Scientist: The target is a bacterial cupin type-2 domain-containing protein: MPPSFGNLFAGLGCPVEGEVFEDLLRLGRLRIERILSSEYRDGELYDQSQDEWVCLLQGTARLWIDGETVRLEAGDYRFIPAHTPHRVLETSREPHCLWLAVHLHPEGGEEPVAPSE

The starting binder is an antibody Fv: VH: DVQLQESGPSLVKPSQTLSLTCSVTGDSVSNGRWSWIRKFPGNRLEYMGYVDHRGNTYYNPSLKSRISITRDTSKNQYYLDLNSVTTEDTATYYCANKNLRYWGQGTLVTVSA VL: DIVLTQSPATLSVTPGNSVSLSCRASQSVDEFLHWYQQKSHESPRLLIKFADTLLSGIPSRFSGSGSGTDFTLSINSVETEDFGMYFCQQDVTFKRTFGGGTKLEIK

Modelled complex:
């Protein structure tokens, strides 16, 4: 169980490569996570069944969303509807990007064979 | 640095399930996206699918419902199961991470009667 | 499926000379094309991502260019360690596809 209280800026590491994900809340269809990104251009493609609202809390980034590239600065947010292909193209190094992501999963949609999260 | 190593049987009979393990060191399978790729005789590469940190999967439609990719975070491993194999599934199987930057050494699996 | 066509299938070169390898996509993949090297009995090695971004630790004699449907991997002053197979790969969609490869061999 994630703690019911905390600070999004606490306990930040310095990831060498990739991203670090931390669950903040799992409540029914709602999932909230903190993401700390290294500087990278691996650009993994995402196309997901849940709606996502994502906010950049620190750093700068470039996002590719369904054919359009947008630049984000700290304080910017984007809504990414379900089934919208997207990827993170660039993230800053100083400071590393810190994200807050809110996911709303579909009710009774496609469930994995494994236990639901 | 991330290191990946495939293990499993080198010979599987037709109609059986091909089961492989990828053992990971230097990173956690609870983080990121973990892929399987195979290389057929004749140098044709095929992306098979992934499992990610949320437990979501993607499976190449050409494999339909035959493929399953799972993970065990306590063992820091992830797995490939490919059901109902035929000789056409003979290939070298690779696990990979970080958008195919890090690869295991590969394991040859032969499907033969 | 997005088909990646690599040419030539085999390229013979004397060490010290420069070469260019072609990858053509059946439809636009934007910049989401990547190049791999695979030597005998080894796993693929990522050289270039996003058409032109050289990975850390890859010799500077390698470079990439192109966008959309036409892409080129260039090797300036080929060295003996460069011989092997080269594959392009796109990931503009989840169904990632690879080219058929170009074999770079000693002349």
């Amino acid at each position: 169980m994630p703690p019911s209280f905390g600070n999004l800026f606490a306990g930040l590491g310095c990831p060498v490569e990739g991203e670090v994900f931390e669950d903040l809340l799992r409540l029914g269809r709602l999932r909230i996570e903190r993401i700390l990104s290294s500087e990278y251009r691996d650009g993994e493609l995402y196309d997901q069944s849940q709606d996502e609202w994502v906010c950049l809390l620190q750093g700068t980034a470039r996002l590719w969303i369904d054919g359009e590239t947008v630049r984000l600065e700290a304080g910017d947010y984007r809504f990414i509807p379900a089934h919208t292909p997207h990827r993170v193209l660039e993230t800053s190094r100083e400071p590393h990007c810190l994200w807050l992501a809110v996911h709303l999963h579909p009710e009774g949609g496609e469930e994995p064979v494994a236990p639901s999260e | 640095d991330v290191q990946l190593q495939e293990s499993g049987p080198s010979l599987v009979k037709p109609s059986q399930t091909l089961s492989l393990t990828c053992s990971v060191t230097g990173d956690s399978v609870s983080n990121g996206r973990w892929s399987w790729i195979r290389k057929f005789p004749g140098n044709r590469l095929e992306y098979m699918g992934y499992v990610d940190h949320r437990g979501n999967t993607y499976y190449n439609p050409s494999l339909k419902s035959r493929i399953s990719i799972t993970r065990d975070t306590s063992k820091n491993q992830y797995y490939l199961d490919l059901n109902s194999v035929t000789t056409e599934d003979t290939a070298t199987y690779y696990c990979a991470n970080k958008n195919l930057r890090y690869w295991g050494q590969g394991t040859l699996v032969t499907v033969s009667a | 499926d997005i088909v990646l066509t690599q040419s030539p299938a085999t390229l013979s070169v004397t060490p010290g000379n420069s070469v260019s390898l072609s990858c053509r996509a059946s439809q636009s993949v934007d910049e989401f094309l990547h190049w791999y090297q695979q030597k005998s009995h080894e796993s693929p090695r990522l050289l270039i991502k996003f058409a032109d971004t050289l990975l850390s630790g890859i010799p500077s004699r390698f470079s990439g260019s192109g966008s959309g449907t036409d892409f080129t991997l260039s090797i300036n002053s080929v060295e003996t360690e460069d011989f092997g197979m080269y594959f392009c790969q796109q990931d503009v969609t989840f169904k990632r596809t690879f080219g058929g490869g170009t074999k770079l061999e000693i002349k």

How does it sit?

Colleague: Every structure and outcome here is computed by comparing predicted interfaces, not measured. HC and LC mark the binder's heavy and light chains, each numbered sequentially; unprefixed residues are the target's.

HC Arg33 and LC Arg96 form salt bridges with Glu44 in a target loop. HC Arg54 pairs with Glu33, HC Arg101 with Glu17, and LC Asp91 with Arg87. LC Phe32 rests against Trp64, Arg87 and Leu89.

Scientist: Would a first step of HC R33N and LC K49I strengthen the grip?

Colleague: No, the predicted grip is far weaker. Besides bridging to Glu44, HC Arg33 hydrogen-bonds to the Leu45 backbone, and LC Lys49 to that of Arg41. The variant has no reliable pose, so neither swap can be singled out.

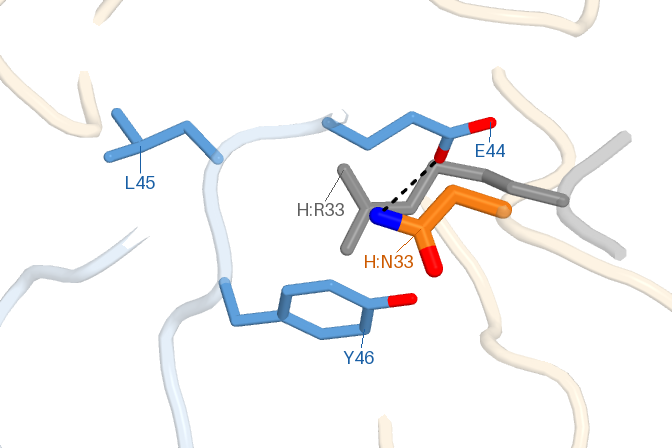
HC R33N beside Glu44, Leu45 and Tyr46, with the old side chain gray, the new one orange and target residues blue. The close-ups each come from a single predicted structure, whose polar contacts are dashed; the discussion ignores those that don't recur across predictions.

Scientist: Claim: HC N31W, HC R101H, HC Y102R and LC F32D make a better binder. Agree or disagree?

Colleague: Disagree; it is predicted to bind far worse, with no dependable placement. HC Asn31 only grazes Glu19 through Phe21, but HC Arg101 and HC Tyr102 both hold Glu17. Disturbing that pair may hurt, as may replacing LC Phe32's ring with a charge beside Trp64 and Leu89.

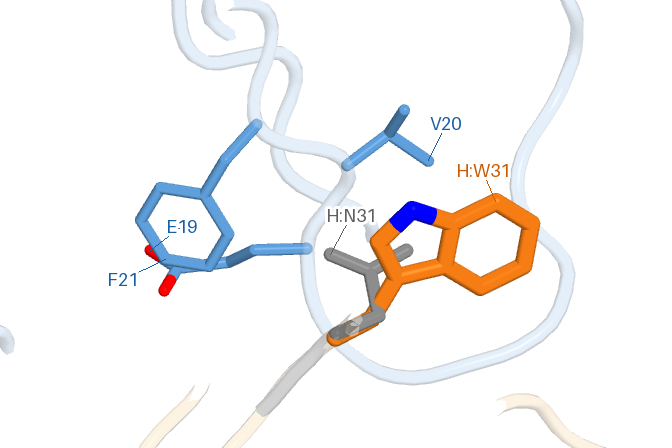
HC N31W, overlaid on the earlier pose, near Glu19, Val20 and Phe21.

Scientist: In what direction, if any, would HC R33T with LC D91L move binding?

Colleague: Sharply downward, in the prediction. The geometry is uncertain, but neutral threonine and leucine cannot reproduce the salt bridges to Glu44 and Arg87, which plausibly contributes.

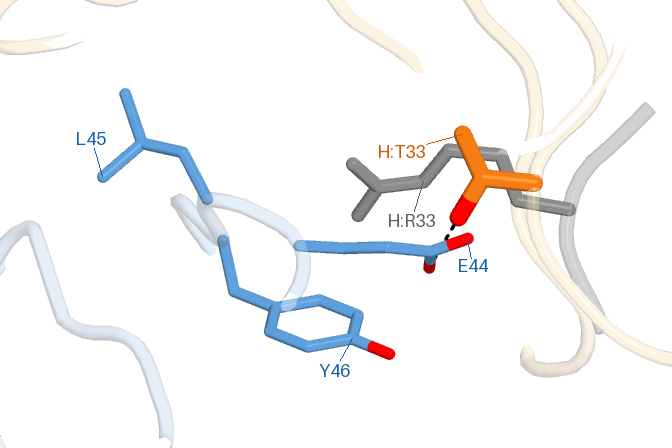
HC R33T beside Glu44, Leu45 and Tyr46.

Scientist: Were the binder to carry HC Y102H, LC K49R and LC V92P, how would it fare?

Colleague: It is expected to do worse than the working design. HC His102 keeps tyrosine's contacts with Glu17, and LC position 92 stays marginal. LC Arg49 trades the Arg41 backbone bond for a salt bridge with Asp42, but approaches Arg87. That repulsion may outweigh the new pairing.

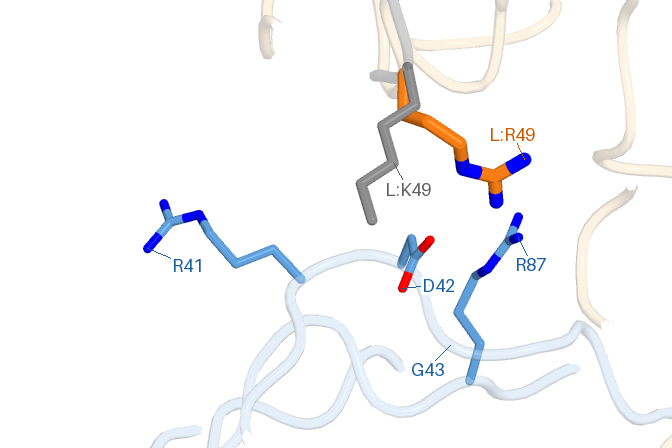
LC K49R among Arg41, Asp42, Gly43 and Arg87.

Scientist: Would HC N99L with LC K49Q be a gain or a loss?

Colleague: A predicted loss. HC Leu99 still lies against Asp42 and Glu44 but lacks asparagine's hydrogen bonds to them, and LC Gln49 lets go of Arg41. This loop seems to need polar partners as well as packing.

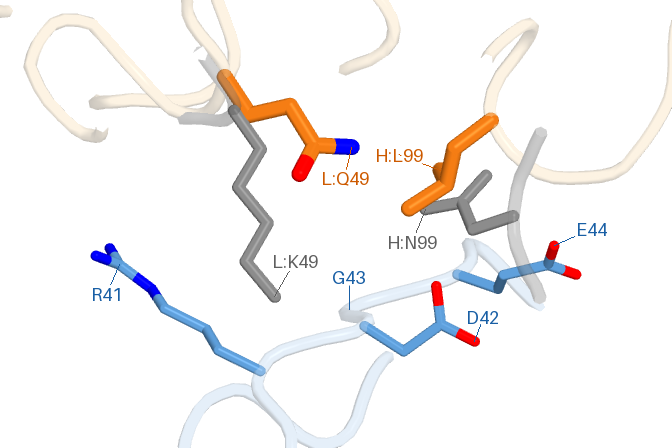
HC N99L and LC K49Q along Arg41 through Glu44.

Scientist: Would LC D91K with LC F94N tighten the hold?

Colleague: No, modelled binding stays roughly where it is. The pose shifts, and LC Lys91 exchanges the Arg87 salt bridge for bridges to Asp42 and Glu44. LC Asn94 touches only Leu45, whereas phenylalanine also covers Tyr46 and Asp47. New charge pairs may offset lost packing.

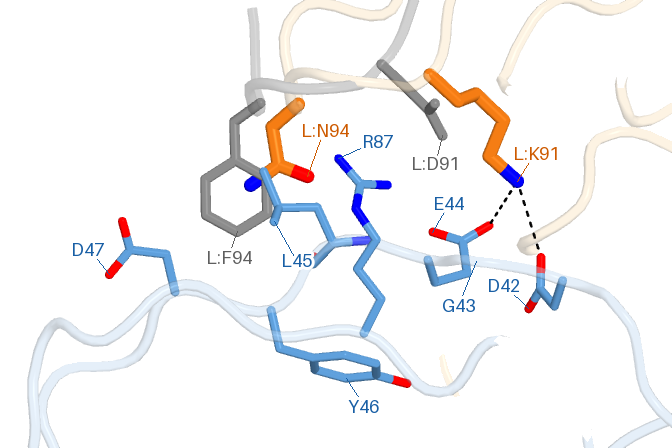
LC D91K and LC F94N with Asp42 through Asp47 and Arg87.

Scientist: Suppose I claim HC R101V, LC F50S and LC V92Q improve on the working design. Agreed?

Colleague: No, computed binding is far worse, and no trustworthy pose emerges. LC Val92 has little contact to lose. Likelier costs are HC Arg101's bridge to Glu17 and LC Phe50's packing against Arg41 and Gly43.

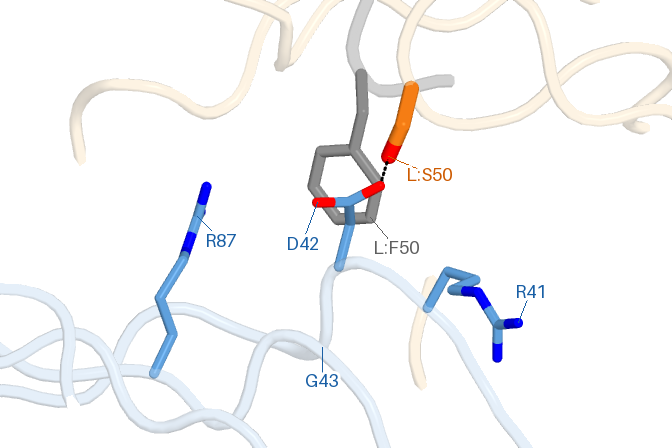
LC F50S near Arg41, Asp42, Gly43 and Arg87.

Scientist: Which way would HC N99S, HC R101K, LC K49Y and LC F50S move binding?

Colleague: Steeply downward, by prediction. The original residues hold Glu17 and the stretch from Arg41 to Glu44. Lysine preserves a charge, but changing three loop contacts together may be too much. Without a credible pose, that remains inference.

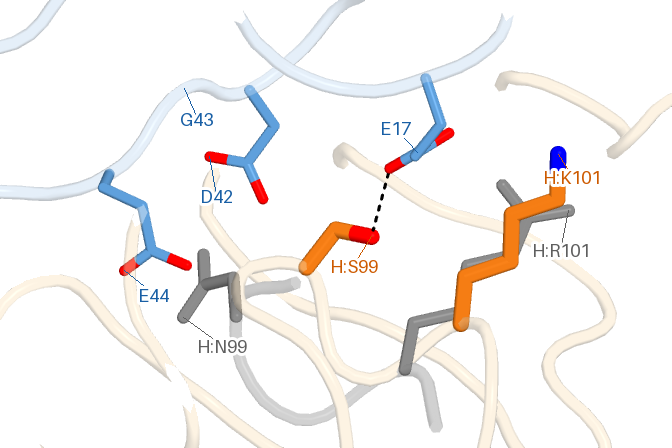
HC N99S and HC R101K with Glu17 and Asp42 through Glu44.

Scientist: With HC R33Q, HC T57K, LC E31R and LC F94M, how would the binder fare?

Colleague: Better, the prediction says, so this becomes the working design. HC Gln33 gives up the Glu44 salt bridge but keeps that packing and the Leu45 backbone bond, and also meets Tyr46. Flexible LC Met94 covers Leu45 through Asp47 as phenylalanine does. LC Arg31 just brushes Leu89, and HC position 57 remains out of steady contact. The pose shifts, bringing LC Phe50 onto Arg87 and LC Val92 onto Trp64. That reseating may help, but no single swap earns the credit.

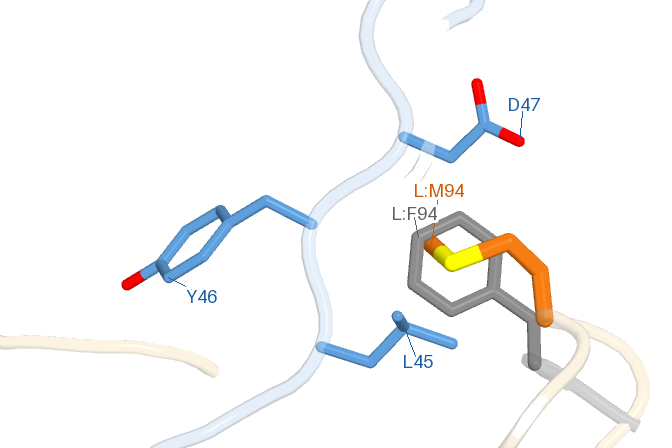
LC F94M beside Leu45, Tyr46 and Asp47.

Scientist: Is adding HC N31D and LC D91R a gain or a loss?

Colleague: A large predicted loss. HC Asp31 loses a faint touch on Glu19 and Phe21. LC Arg91 keeps its backbone bond to Arg87, but the salt bridge becomes a meeting of like charges. Lysine here finds acidic partners in the earlier step and arginine does not, which may explain the difference.

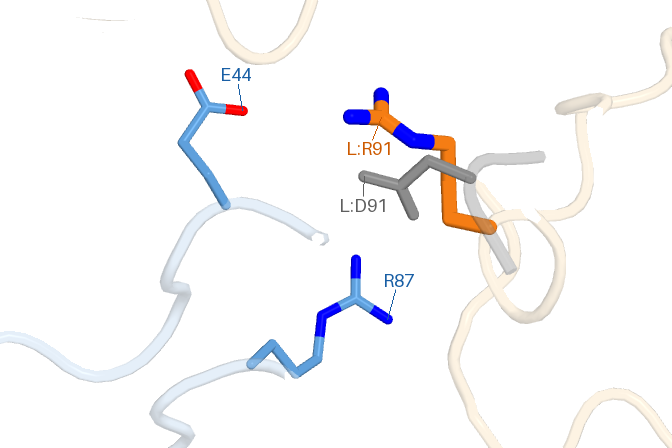
LC D91R with Glu44 and Arg87.

Scientist: Would HC K98R with LC D30E strengthen the grip?

Colleague: Yes, it strengthens predicted binding, and both carry forward. LC Asp30 hardly reaches Trp64, while glutamate, one carbon longer, packs against it and forms a hydrogen bond. HC Arg98 rests on Glu17 as lysine does, and HC His53 gains a hydrogen bond to Glu33. The extra reach is a plausible cause, though not isolated.

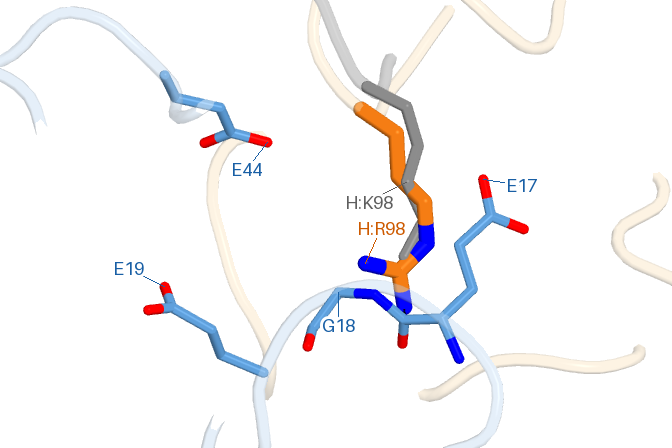
HC K98R near Glu17, Gly18, Glu19 and Glu44.

Scientist: Claim: HC N31R, HC N56D and LC K95P give a better binder. Agree or disagree?

Colleague: Agree, it is predicted to bind better, and all three join the working design. HC Asp56 turns a glancing contact with Gln50 into a hydrogen bond, a natural role for a carboxylate. HC Arg31 gives up its predecessor's hold on Phe21, and LC position 95 has no steady contact either way. Neighbouring LC Arg96 gains a bridge to Glu44, perhaps because proline shapes their loop.

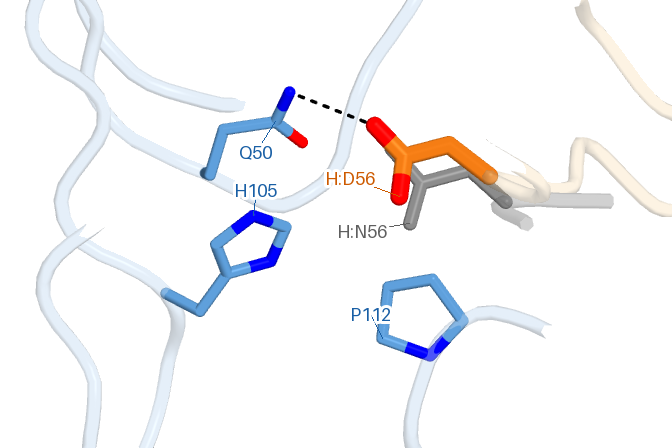
HC N56D with Gln50, His105 and Pro112.

Scientist: In what direction would HC W34S, HC N99Q, LC V92T and LC M94L take binding?

Colleague: None to speak of, as modelled. HC Gln99 retains asparagine's bonds and adds one to the Gly43 backbone. LC Thr92 still meets Trp64, LC Leu94 still covers Leu45 and Asp47, and HC position 34 stays off the interface. Similar chemistry seems tolerated at those contacts, but nothing carries forward.

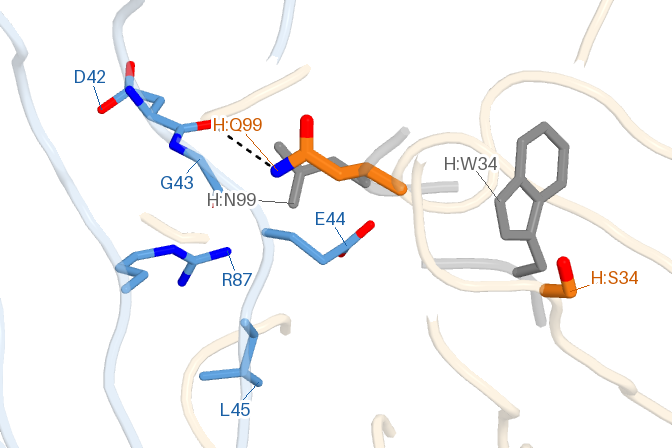
HC N99Q and HC W34S with Asp42 through Leu45 and Arg87.

Scientist: Were it to carry HC H53F, HC R54V and LC E30T, how would it compare?

Colleague: It is expected to fare far worse, and cannot be placed reliably. HC His53 normally lies against Phe21, HC Arg54 bonds to Glu33 and His103, and LC Glu30 to Trp64. Valine cannot supply arginine's polar bonds, and threonine may be too short for Trp64.

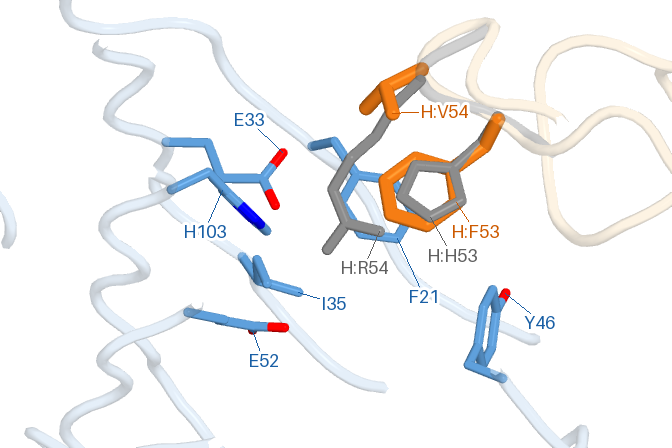
HC R54V and HC H53F, overlaid on the earlier pose, near Phe21, Glu33 and His103.

Scientist: Gain or loss for HC Q33M, HC D52F, HC G55D and HC R98N?

Colleague: A computed loss. HC Met33 adds packing on Tyr46 and HC Phe52 on Phe21, while HC position 55 stays peripheral. But HC Met33 drops the Leu45 backbone bond, HC Asn98 lacks the bridge arginine now makes to Glu17, and HC Arg54 leaves His103. Extra packing apparently fails to repay those losses.

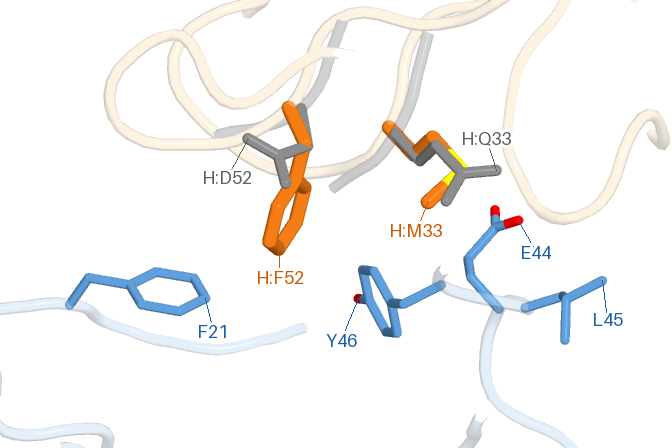
HC Q33M and HC D52F with Phe21, Glu44, Leu45 and Tyr46.

Scientist: Would HC Q33I, HC R54I, HC G55M and LC E30F strengthen the hold?

Colleague: No, the predicted hold is much weaker. All four pack against the target, HC Met55 newly reaching Glu117. Yet HC Ile33 loses the Leu45 bond, HC Ile54 the bonds to Glu33 and His103, and LC Phe30 the hydrogen bond to Trp64. Greasy contact again seems a poor substitute for polar pairing.

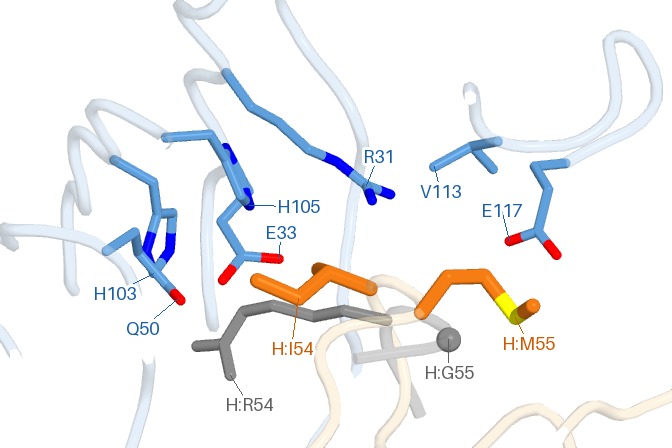
HC R54I and HC G55M near the target's Arg31, Glu33, His103 and Glu117.

Scientist: Claim: LC R31G with LC F50M beats the working design. Do you agree?

Colleague: I disagree; predicted binding is about equal, so neither is kept. Glycine removes a positive charge near Arg62, while methionine only skims Asp42, where phenylalanine packs. The two effects may cancel.

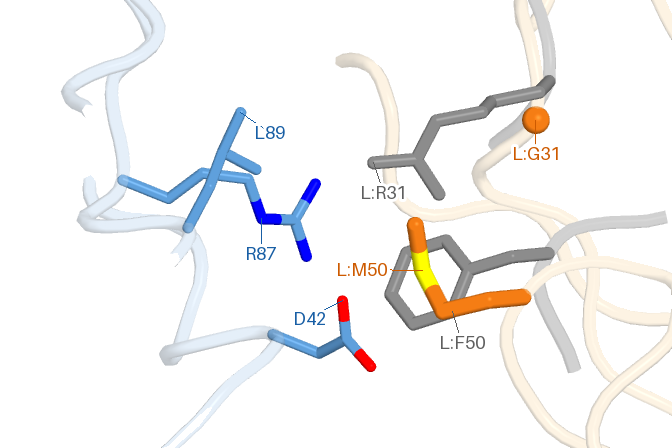
LC F50M and LC R31G with Asp42, Arg87 and Leu89.

Scientist: Which design comes out best overall?

Colleague: The one carrying HC N31R, R33Q, N56D, T57K and K98R, plus LC D30E, E31R, F94M and K95P. It has a confidently modelled interface and is predicted to bind far better than the start: VH: DVQLQESGPSLVKPSQTLSLTCSVTGDSVSRGQWSWIRKFPGNRLEYMGYVDHRGDKYYNPSLKSRISITRDTSKNQYYLDLNSVTTEDTATYYCANRNLRYWGQGTLVTVSA VL: DIVLTQSPATLSVTPGNSVSLSCRASQSVERFLHWYQQKSHESPRLLIKFADTLLSGIPSRFSGSGSGTDFTLSINSVETEDFGMYFCQQDVTMPRTFGGGTKLEIK

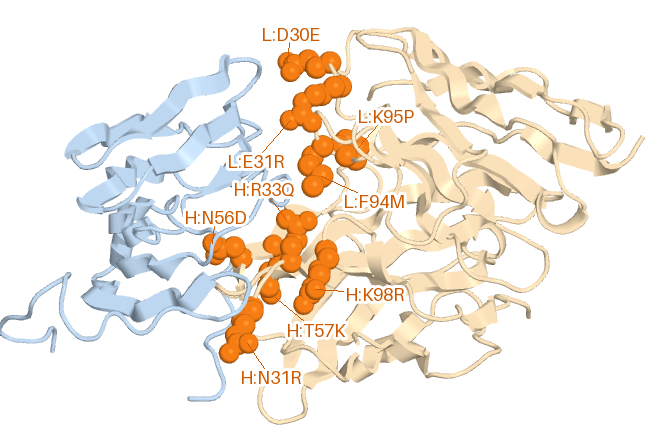
The whole final complex, with the target pale blue, the binder pale orange and side chains that differ from the start as orange spheres.

Scientist: So what does this target want from a binder?

Colleague: The predictions favor positive partners for its acids: HC Arg54 for Glu33, HC Arg98 for Glu17, LC Lys49 for Asp42 and LC Arg96 for Glu44. The target's loop backbone suits hydrogen-bonding side chains, such as HC Gln33 and either asparagine or glutamine at HC position 99.

They also favor acids at LC Glu30 for Trp64, HC Asp56 for Gln50 and LC Asp91 for Arg87. Hydrophobic packing belongs at LC Phe32, against Trp64 and Leu89, and at LC position 94, where methionine or leucine covers Leu45.

They disfavor trading polar anchors for hydrophobic bulk, changing several contacts to the Arg41 to Glu44 stretch at once, and putting an unpaired positive charge beside Arg87. Since every step combines swaps, each of these preferences is an inference.